Mutating an antibody against an HPr domain-containing protein

The target was a bacterial HPr domain-containing protein, with this sequence: MVEKEIWVENRLGLHARPAAQVAQLAQKFDGDIILEKDGARVNARDLLALLALDCPQGTRLVLRAIGPQAQEAAAAIFSLFARKFGEK

The starting antibody Fv, numbered sequentially along each chain, was: VH: EVQLQQSGAELVKPGSSVKISCKTSGDTSTKYYINWVKQSHGKSLEWIGNIYVEKDTTRYNQKFKGKATLTVDKSSSTAYIQLNSLTSEDSAVYYCARRPYFVTVSKEYIMGYWGQGTTLTVSS VL: DIVMTQSPASLSASVGDTVTITCRASEFVSYFLTWYQQKQGGSPQLLVYAASNLADAVPSRFSGSGSGTQFSLKINRLQPEDFGTYYCQHDFNYPYAFGGGTKLEIK

Here is the predicted structure of the unmutated complex.
Amino acid sequence: MVEKEIWVENRLGLHARPAAQVAQLAQKFDGDIILEKDGARVNARDLLALLALDCPQGTRLVLRAIGPQAQEAAAAIFSLFARKFGEK
Amino acid sequence: EVQLQQSGAELVKPGSSVKISCKTSGDTSTKYYINWVKQSHGKSLEWIGNIYVEKDTTRYNQKFKGKATLTVDKSSSTAYIQLNSLTSEDSAVYYCARRPYFVTVSKEYIMGYWGQGTTLTVSS
Amino acid sequence: DIVMTQSPASLSASVGDTVTITCRASEFVSYFLTWYQQKQGGSPQLLVYAASNLADAVPSRFSGSGSGTQFSLKINRLQPEDFGTYYCQHDFNYPYAFGGGTKLEIK
Repeated sequence: MVEKEIWVENRLGLHARPAAQVAQLAQKFDGDIILEKDGARVNARDLLALLALDCPQGTRLVLRAIGPQAQEAAAAIFSLFARKFGEK
Repeated sequence: EVQLQQSGAELVKPGSSVKISCKTSGDTSTKYYINWVKQSHGKSLEWIGNIYVEKDTTRYNQKFKGKATLTVDKSSSTAYIQLNSLTSEDSAVYYCARRPYFVTVSKEYIMGYWGQGTTLTVSS
Repeated sequence: DIVMTQSPASLSASVGDTVTITCRASEFVSYFLTWYQQKQGGSPQLLVYAASNLADAVPSRFSGSGSGTQFSLKINRLQPEDFGTYYCQHDFNYPYAFGGGTKLEIK
């Protein structure tokens, strides 16, 4: 299992476009990929759940990846957040 | 060692309100949630909600919105649940619970320490 | 809301037996499942967290397993002090929820 703190750093937050990028990227890996905000968790492959999590700029999240591809999945998702989903 | 001490048993009339306390000792941090749990006779445990002590932010199970109000006094490390408009269906044991003392991110929301319980009896 | 279905509701066994209690979530909870033991007259006590991690001072004859929606608690070499009620609980999302409990009676 890989567990990392990440932050939503893009100006508009985890809106539909970034959420779709997260969901699409998560689907490339086996195992569980979970995002957690304040004790609520969502499957990172679930676009609607990601949007319902309500993550404006500055939101602290915990990323958890479980399974044989956990390191690769966590690195990919972490990098996507760090690059601000290609946004400001 | 973290301990949670709850206020004593309550016998109250229908329609009244009651406030149950839960005091944390053995921890100087305020970065934890106090959860409240109801156990009815012959029934399973029900999660009522929680309160984050440091920021005084609450979450409620929808079933208990309007019934329960969660508050905290940081200076005394005491959390409270107030139950309103009491009926016989509110008769139960009420527990407070929080995370273990040694916190990793994986343990942050786990109910590792429990109070002794407070029995509420609502009699006509 | 996620519903936890626990089985059996009650169980009788002899000292030395191995027993297994199961818990099913109505929706995916990954490994966010906790087991509690509640003895007569006491509060629930943490037994297993994150599906398979034993809480401090819990004997190694207890073991938890499962992920996703199906989970088990196994008790090997049952002891007299293991009598009580066992509950599963998810903390995946709000509201958190408990199973209906399994009352373990030792013959």

All the structures and binding effects described here were predicted by computation, and none was measured.

The first trial was heavy-chain R59N + Y109R. R59 only grazed target D38, and Y109 had no consistent contact with the target. Predicted binding was sharply reduced. The variant could not be placed reliably on the target, and the sparse original contacts do not explain so large a loss.

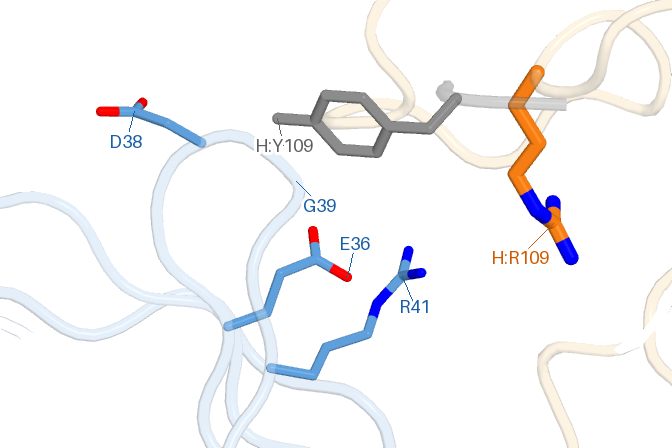
Heavy-chain Y109R is laid onto the earlier design's pose, with the old side chain gray, the new one orange, and target E36, D38, G39 and R41 blue. Throughout, dashed lines are the polar contacts of just the one model drawn; the text goes by what most predictions agree on, which may be fewer bonds.

The second trial paired heavy-chain Y33Q + light-chain F92I. Y33 just brushed target D38, while F92 lay against target I34, R41 and V42 and shared a backbone hydrogen bond with R41. The pair scored far below the starting design, with no dependable binding geometry. A branched isoleucine may fit poorly where a flat ring had been, though either mutation could be responsible.

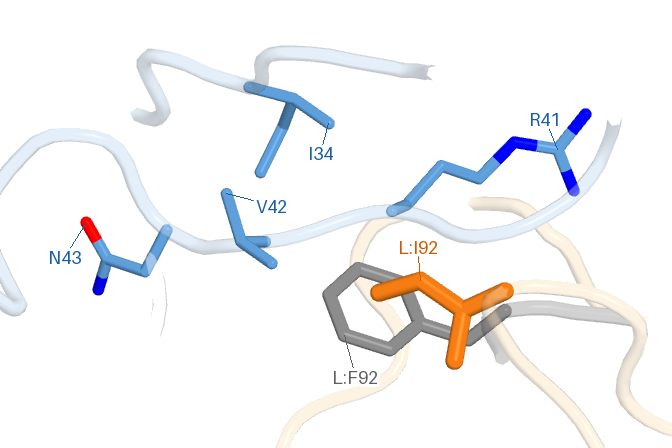
Light-chain F92I is overlaid on the earlier pose beside target I34, R41, V42 and N43.

Trial three was heavy-chain V105L + light-chain D91I. V105, in the third heavy-chain loop, touched target E3. D91, in the third light-chain loop, made a salt bridge and a backbone hydrogen bond with target R41. Predicted binding was improved, and this became the best design so far. L105 reached target E3, E5 and V62 and made a backbone hydrogen bond to target R64. I91 gave up the salt bridge but kept the hydrogen bond, and heavy-chain R59 gained one to the backbone of target D38. Leucine's longer reach plausibly helped, and the salt bridge appeared dispensable.

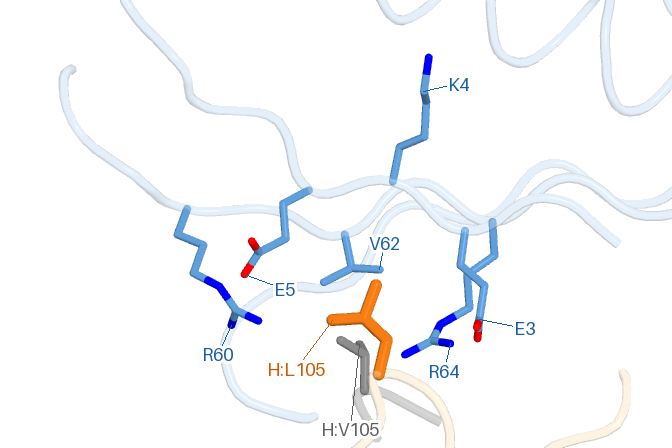
Heavy-chain V105L is shown with target E3, K4, E5, R60, V62 and R64.

On that background came light-chain F92M + Y96D. F92 covered target I34, R41 and V42, and Y96 hydrogen-bonded to the backbone of target G39. The mutations were predicted to diminish binding greatly, and no trustworthy complex emerged. Aspartate is probably too short to replace tyrosine's bond, and it would bring negative charge toward an acidic part of the target.

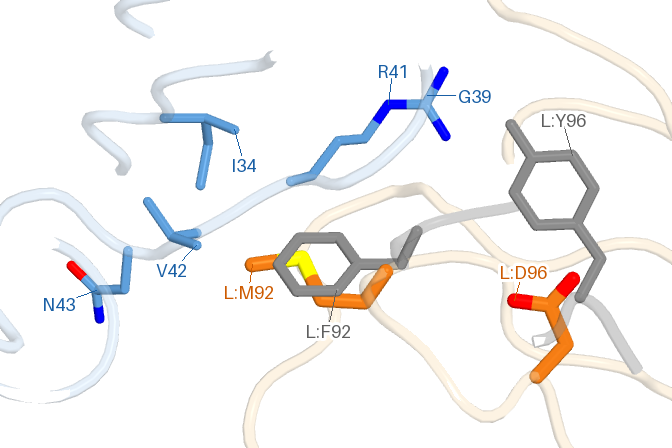
Light-chain F92M + Y96D appear with target I34, G39, R41, V42 and N43.

Trial five made light-chain S30T + Y94W. S30 hydrogen-bonded to target D32, while Y94 bonded to the backbone of target D38 and rested on G39 and A40. This scored below the best design so far. Both new side chains still touched the target, but neither kept its hydrogen bond. Light-chain N93 gained contact with target A40, whereas heavy-chain R59 lost its bond to target D38 and light-chain F92 lost target V42. Extra bulk seemingly did not repay the missing polar contacts.

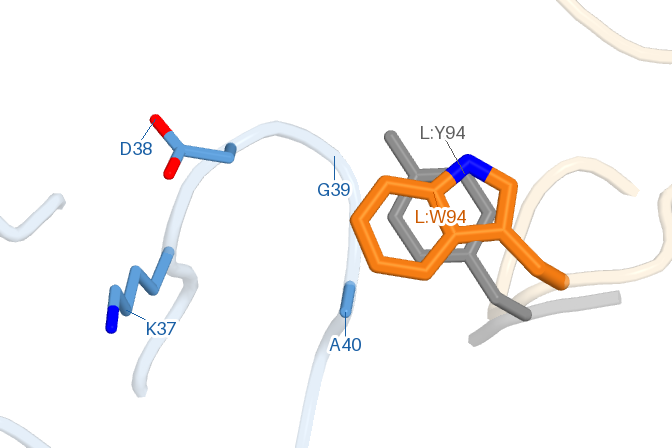
Light-chain Y94W is drawn beside target K37, D38, G39 and A40.

Next was light-chain Y31Q + Y94K. Y31 leaned on target M1 and I66, and Y94 held the target's D38 to A40 stretch. Predicted binding was greatly reduced. There was no reliable structure to inspect, but a flexible lysine would probably struggle to reproduce both the ring contact and the hydrogen bond of Y94.

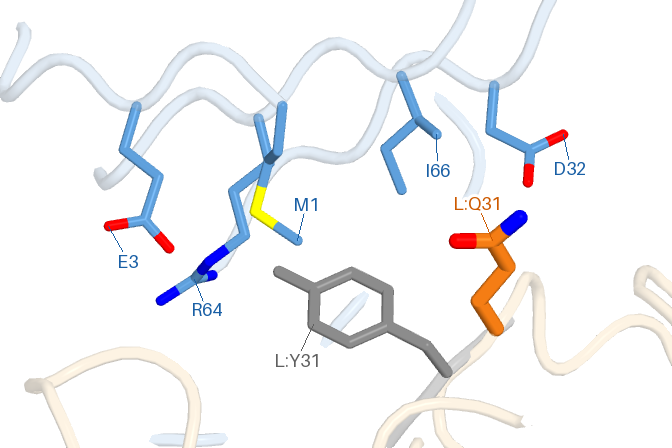
Light-chain Y31Q is shown with target M1, E3, D32, R64 and I66.

The seventh trial combined heavy-chain Y109R + light-chain F92Y. In the best design so far, Y109 now lay against target E36, D38 and G39 and bonded to the G39 backbone. F92 still sat on target I34, R41 and V42. The variant scored far below that design, and its placement was uncertain. Arginine might seem suited to acidic neighbors, yet both variants carrying Y109R fared badly, suggesting that a ring mattered more there than opposite charge.

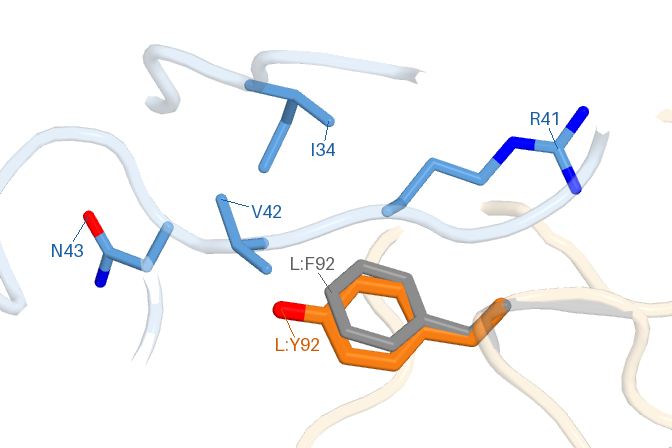
Light-chain F92Y is superimposed on the earlier pose, near target I34, R41, V42 and N43.

Trial eight, heavy-chain Y109V + light-chain Y96A, replaced the two tyrosines that hydrogen-bonded to the backbone of target G39. It was predicted to diminish binding severely, and gave no settled arrangement on the target. Glycine leaves its backbone exposed, and these small nonpolar replacements could offer it no side-chain hydrogen bond and probably little cover.

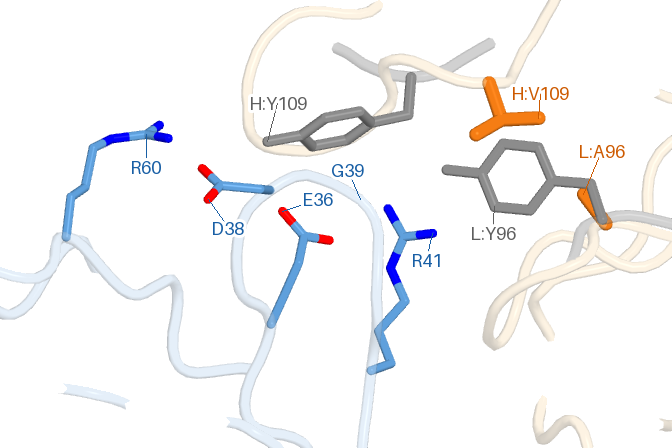
Heavy-chain Y109V + light-chain Y96A are laid onto the earlier pose with target E36, D38, G39, R41 and R60.

In trial nine the mutations were heavy-chain L105T + light-chain F92Y. L105 touched target E3, E5, V62 and R64, and F92 touched target I34, R41 and V42. Predicted binding was reduced. T105 retained only target V62. Y92 kept target R41 and bonded to the backbone of target N43, but left I34 and V42, and heavy-chain R59 lost its bond to target D38. Lost packing at both sites is a likely cause. Because F92Y did less harm in this pairing, Y109R probably contributed to the larger loss in trial seven.

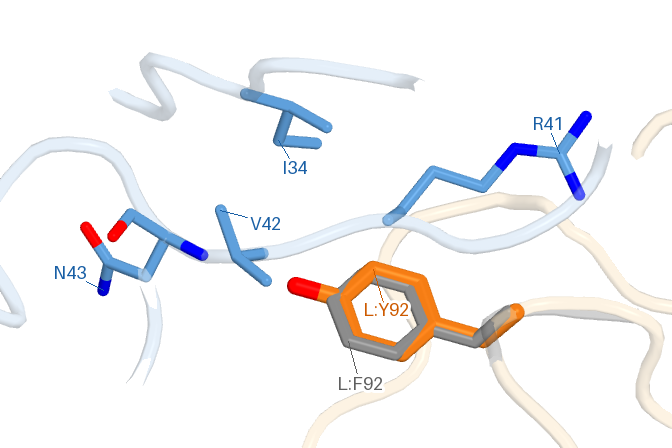
Light-chain F92Y is seen among target I34, R41, V42 and N43.

The tenth trial was heavy-chain Y109W + light-chain Y31N. Y109 covered target E36, D38 and G39, and Y31 touched target M1 and I66. Together they were predicted to boost binding, and both were carried forward. W109 lay over target D38 and G39 without tyrosine's hydrogen bond, N31 only skimmed target I66, and light-chain S30 gained contact with target I34. The broader tryptophan ring may cover that target loop better, but the contacts do not clearly explain the gain.

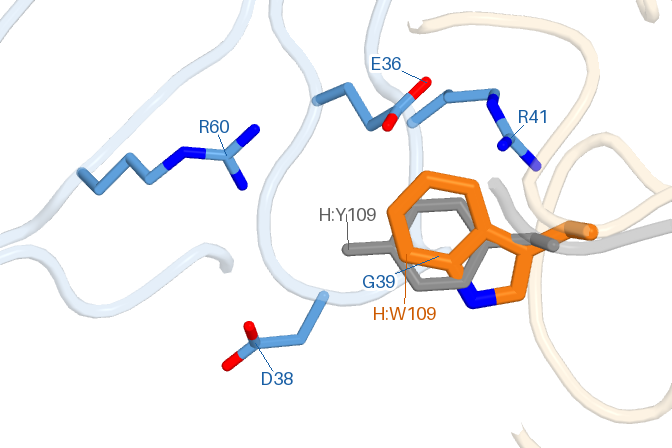
Heavy-chain Y109W is shown with target E36, D38, G39, R41 and R60.

Trial eleven introduced heavy-chain Y33T + light-chain Y94R. Y33 had marginal contact with target D38, while Y94 bonded to that residue's backbone and lay along target G39 and A40. The result scored far below the best design so far and could not be positioned with confidence. As with lysine earlier, positive charge seemed a poor substitute for tyrosine at light-chain 94, although neither was tested alone.

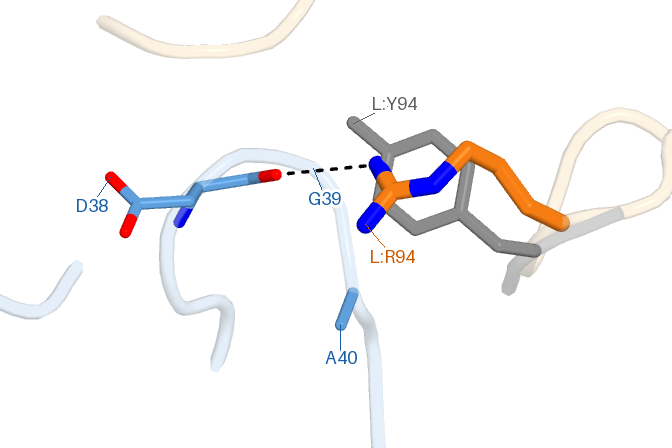
Light-chain Y94R appears beside target D38, G39 and A40.

Then came heavy-chain R59S + S106G. At this stage R59 made both a salt bridge with target D38 and a hydrogen bond to its backbone, and S106 lightly touched target E3 and R64. Predicted binding was strongly reduced. G106 gained a backbone hydrogen bond to target R64, but S59 made no lasting contact, and light-chain Y94 also lost its bond to target D38. The loosened hold on D38 offers the likeliest explanation.

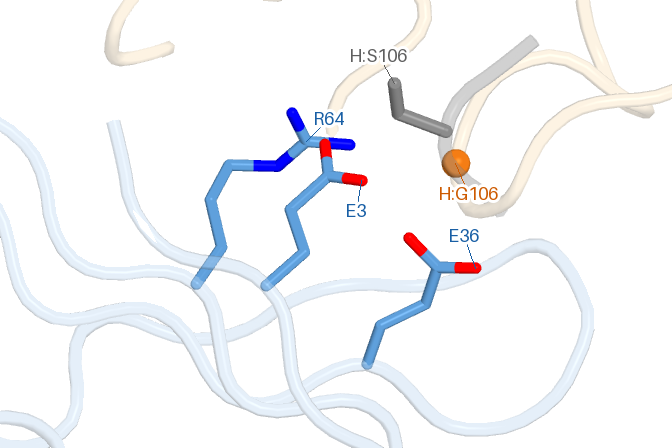
Heavy-chain S106G is drawn with target E3, E36 and R64.

Trial thirteen was heavy-chain W109N + light-chain F28E. W109 covered target D38 and G39, and F28, in the first light-chain loop, rested against target D32 and I34. This pair was predicted to diminish binding steeply, leaving no credible model of the complex. Both sites lost a ring, and the new glutamate may also have been repelled by target D32.

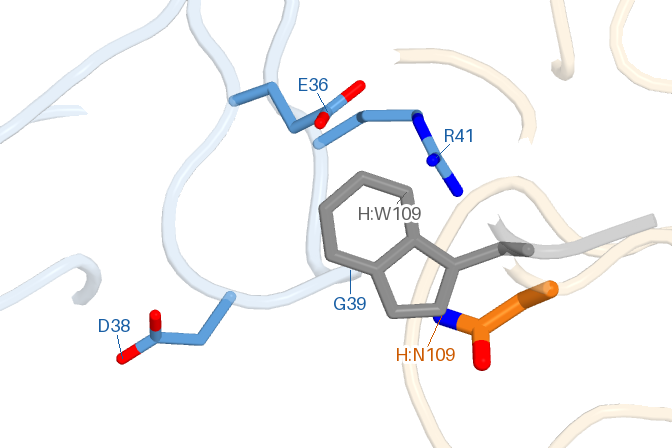
Heavy-chain W109N is overlaid on the earlier pose with target E36, D38, G39 and R41.

The fourteenth trial made light-chain F28Y + Y96Q, changing the ring beside target D32 and I34 and the tyrosine bonded to target G39. It scored far below the best design so far, and its binding geometry was unresolved. F28Y is chemically modest, and every variant lacking Y96 had fared badly, so suspicion falls more on Y96Q, without proof.

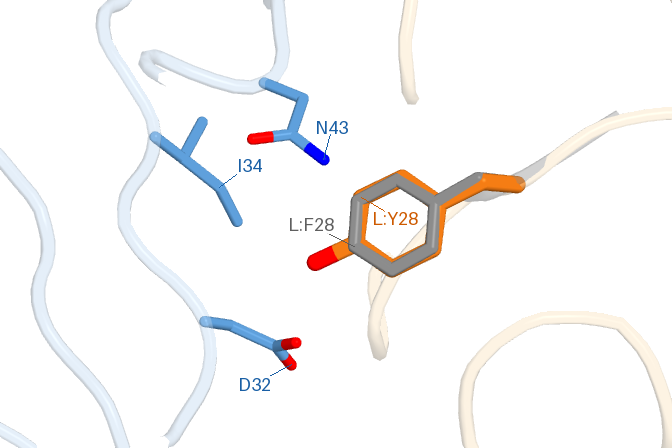
Light-chain F28Y is shown next to target D32, I34 and N43.

Trial fifteen was heavy-chain T58A + F102T, in the second and third heavy-chain loops. Neither original residue consistently touched the target. Predicted binding was improved, and both mutations were kept. The new residues made no steady contact either, although light-chain N31 settled against target I66. An indirect effect on loop shape is possible, but the contacts leave this gain largely unexplained.

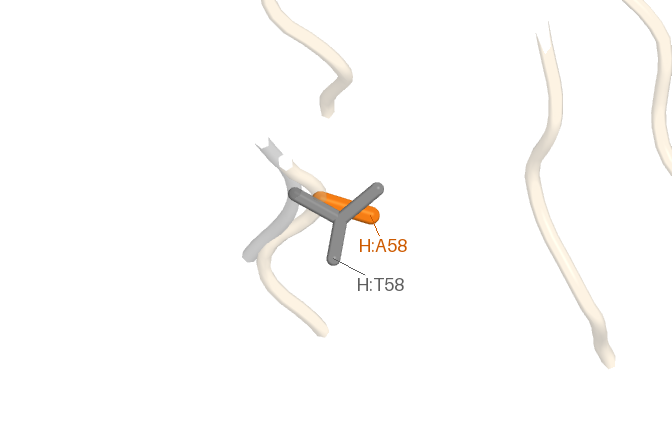
Heavy-chain T58A is shown, with no target residue near enough to draw.

Trial sixteen brought light-chain V29I + I91Y. V29 had no regular target contact, and I91 made a backbone hydrogen bond to target R41. The variant scored above the best design so far and replaced it. I29 likewise made no regular contact, while Y91 kept the bond and also pressed against target R41. Light-chain N31 and F92 lost their contacts with target I66 and I34, respectively. Aromatic rings often sit favorably against arginine, which may explain the gain, though I29 could have contributed indirectly.

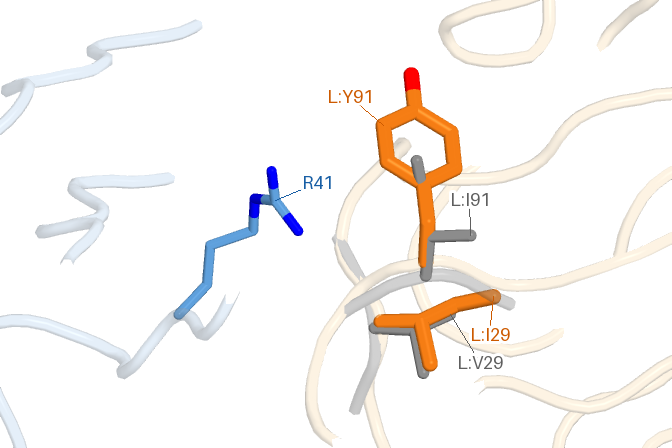
Light-chain V29I + I91Y are drawn with target R41.

Trial seventeen was heavy-chain R59P + light-chain F92W. R59 now only grazed target D38, and F92 touched target R41 and V42, with its backbone bond to R41. Predicted binding was reduced. W92 kept those contacts and reached target I34, while P59 had no stable contact. Heavy-chain W109 gained a bond to the target D38 backbone and light-chain N93 met target A40. However, hydrogen bonds from heavy-chain S106 to target E3 and from light-chain Y94 to target D38 disappeared, as did the contact of light-chain S30 with target I34. Either proline or the bulkier ring may have shifted the fit.

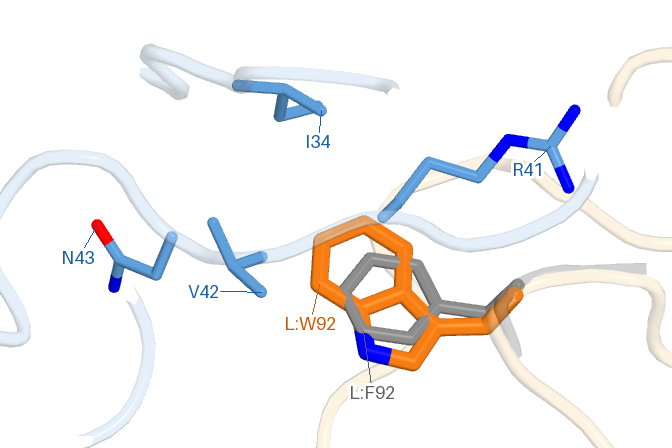
Light-chain F92W appears with target I34, R41, V42 and N43.

The best design overall was therefore the one from trial sixteen, which scored far above the start and had a confidently predicted interface. It carried heavy-chain T58A + F102T + V105L + Y109W and light-chain V29I + Y31N + D91Y.

Its sequence was: VH: EVQLQQSGAELVKPGSSVKISCKTSGDTSTKYYINWVKQSHGKSLEWIGNIYVEKDTARYNQKFKGKATLTVDKSSSTAYIQLNSLTSEDSAVYYCARRPYTVTLSKEWIMGYWGQGTTLTVSS VL: DIVMTQSPASLSASVGDTVTITCRASEFISNFLTWYQQKQGGSPQLLVYAASNLADAVPSRFSGSGSGTQFSLKINRLQPEDFGTYYCQHYFNYPYAFGGGTKLEIK

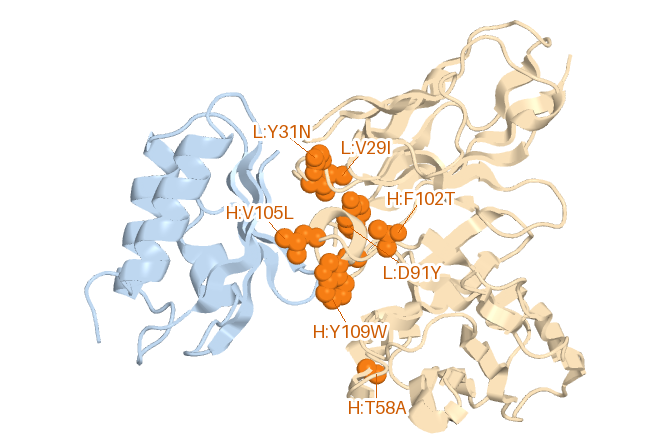
The whole final complex is shown with the target pale blue, the binder pale orange, and side chains that differ from the start as orange spheres.

So what did this target want? Mutations always came in pairs, so each preference is an inference. On the heavy chain, the predictions favored leucine at 105, long enough to span target E3, K4, E5 and V62, with neighboring S106 making a backbone bond to target E3. They favored a large aromatic at heavy-chain 109, where tryptophan finally covered target D38 and G39 and hydrogen-bonded to E36. They also favored keeping heavy-chain R59 near target D38. Heavy-chain E108 formed a salt bridge with target R60 but sat close to the like-charged target E36, and was never varied.

On the light chain, the predictions favored tyrosine at 91 and phenylalanine at 92 around target R41, and tyrosines at 94 and 96 to bond with the backbone of target D38 and G39. Light-chain F28 and S30 held target D32 and I34, and the untested light-chain F32 lay against target I34, R41 and R64. The predictions disfavored small or charged replacements for the rings at heavy-chain 109 and light-chain 94 and 96, every tested substitute for light-chain F92, and bulk gained at the cost of hydrogen bonds. Charged as this target surface was, they mostly favored rings laid across it and hydrogen bonds to its exposed backbone.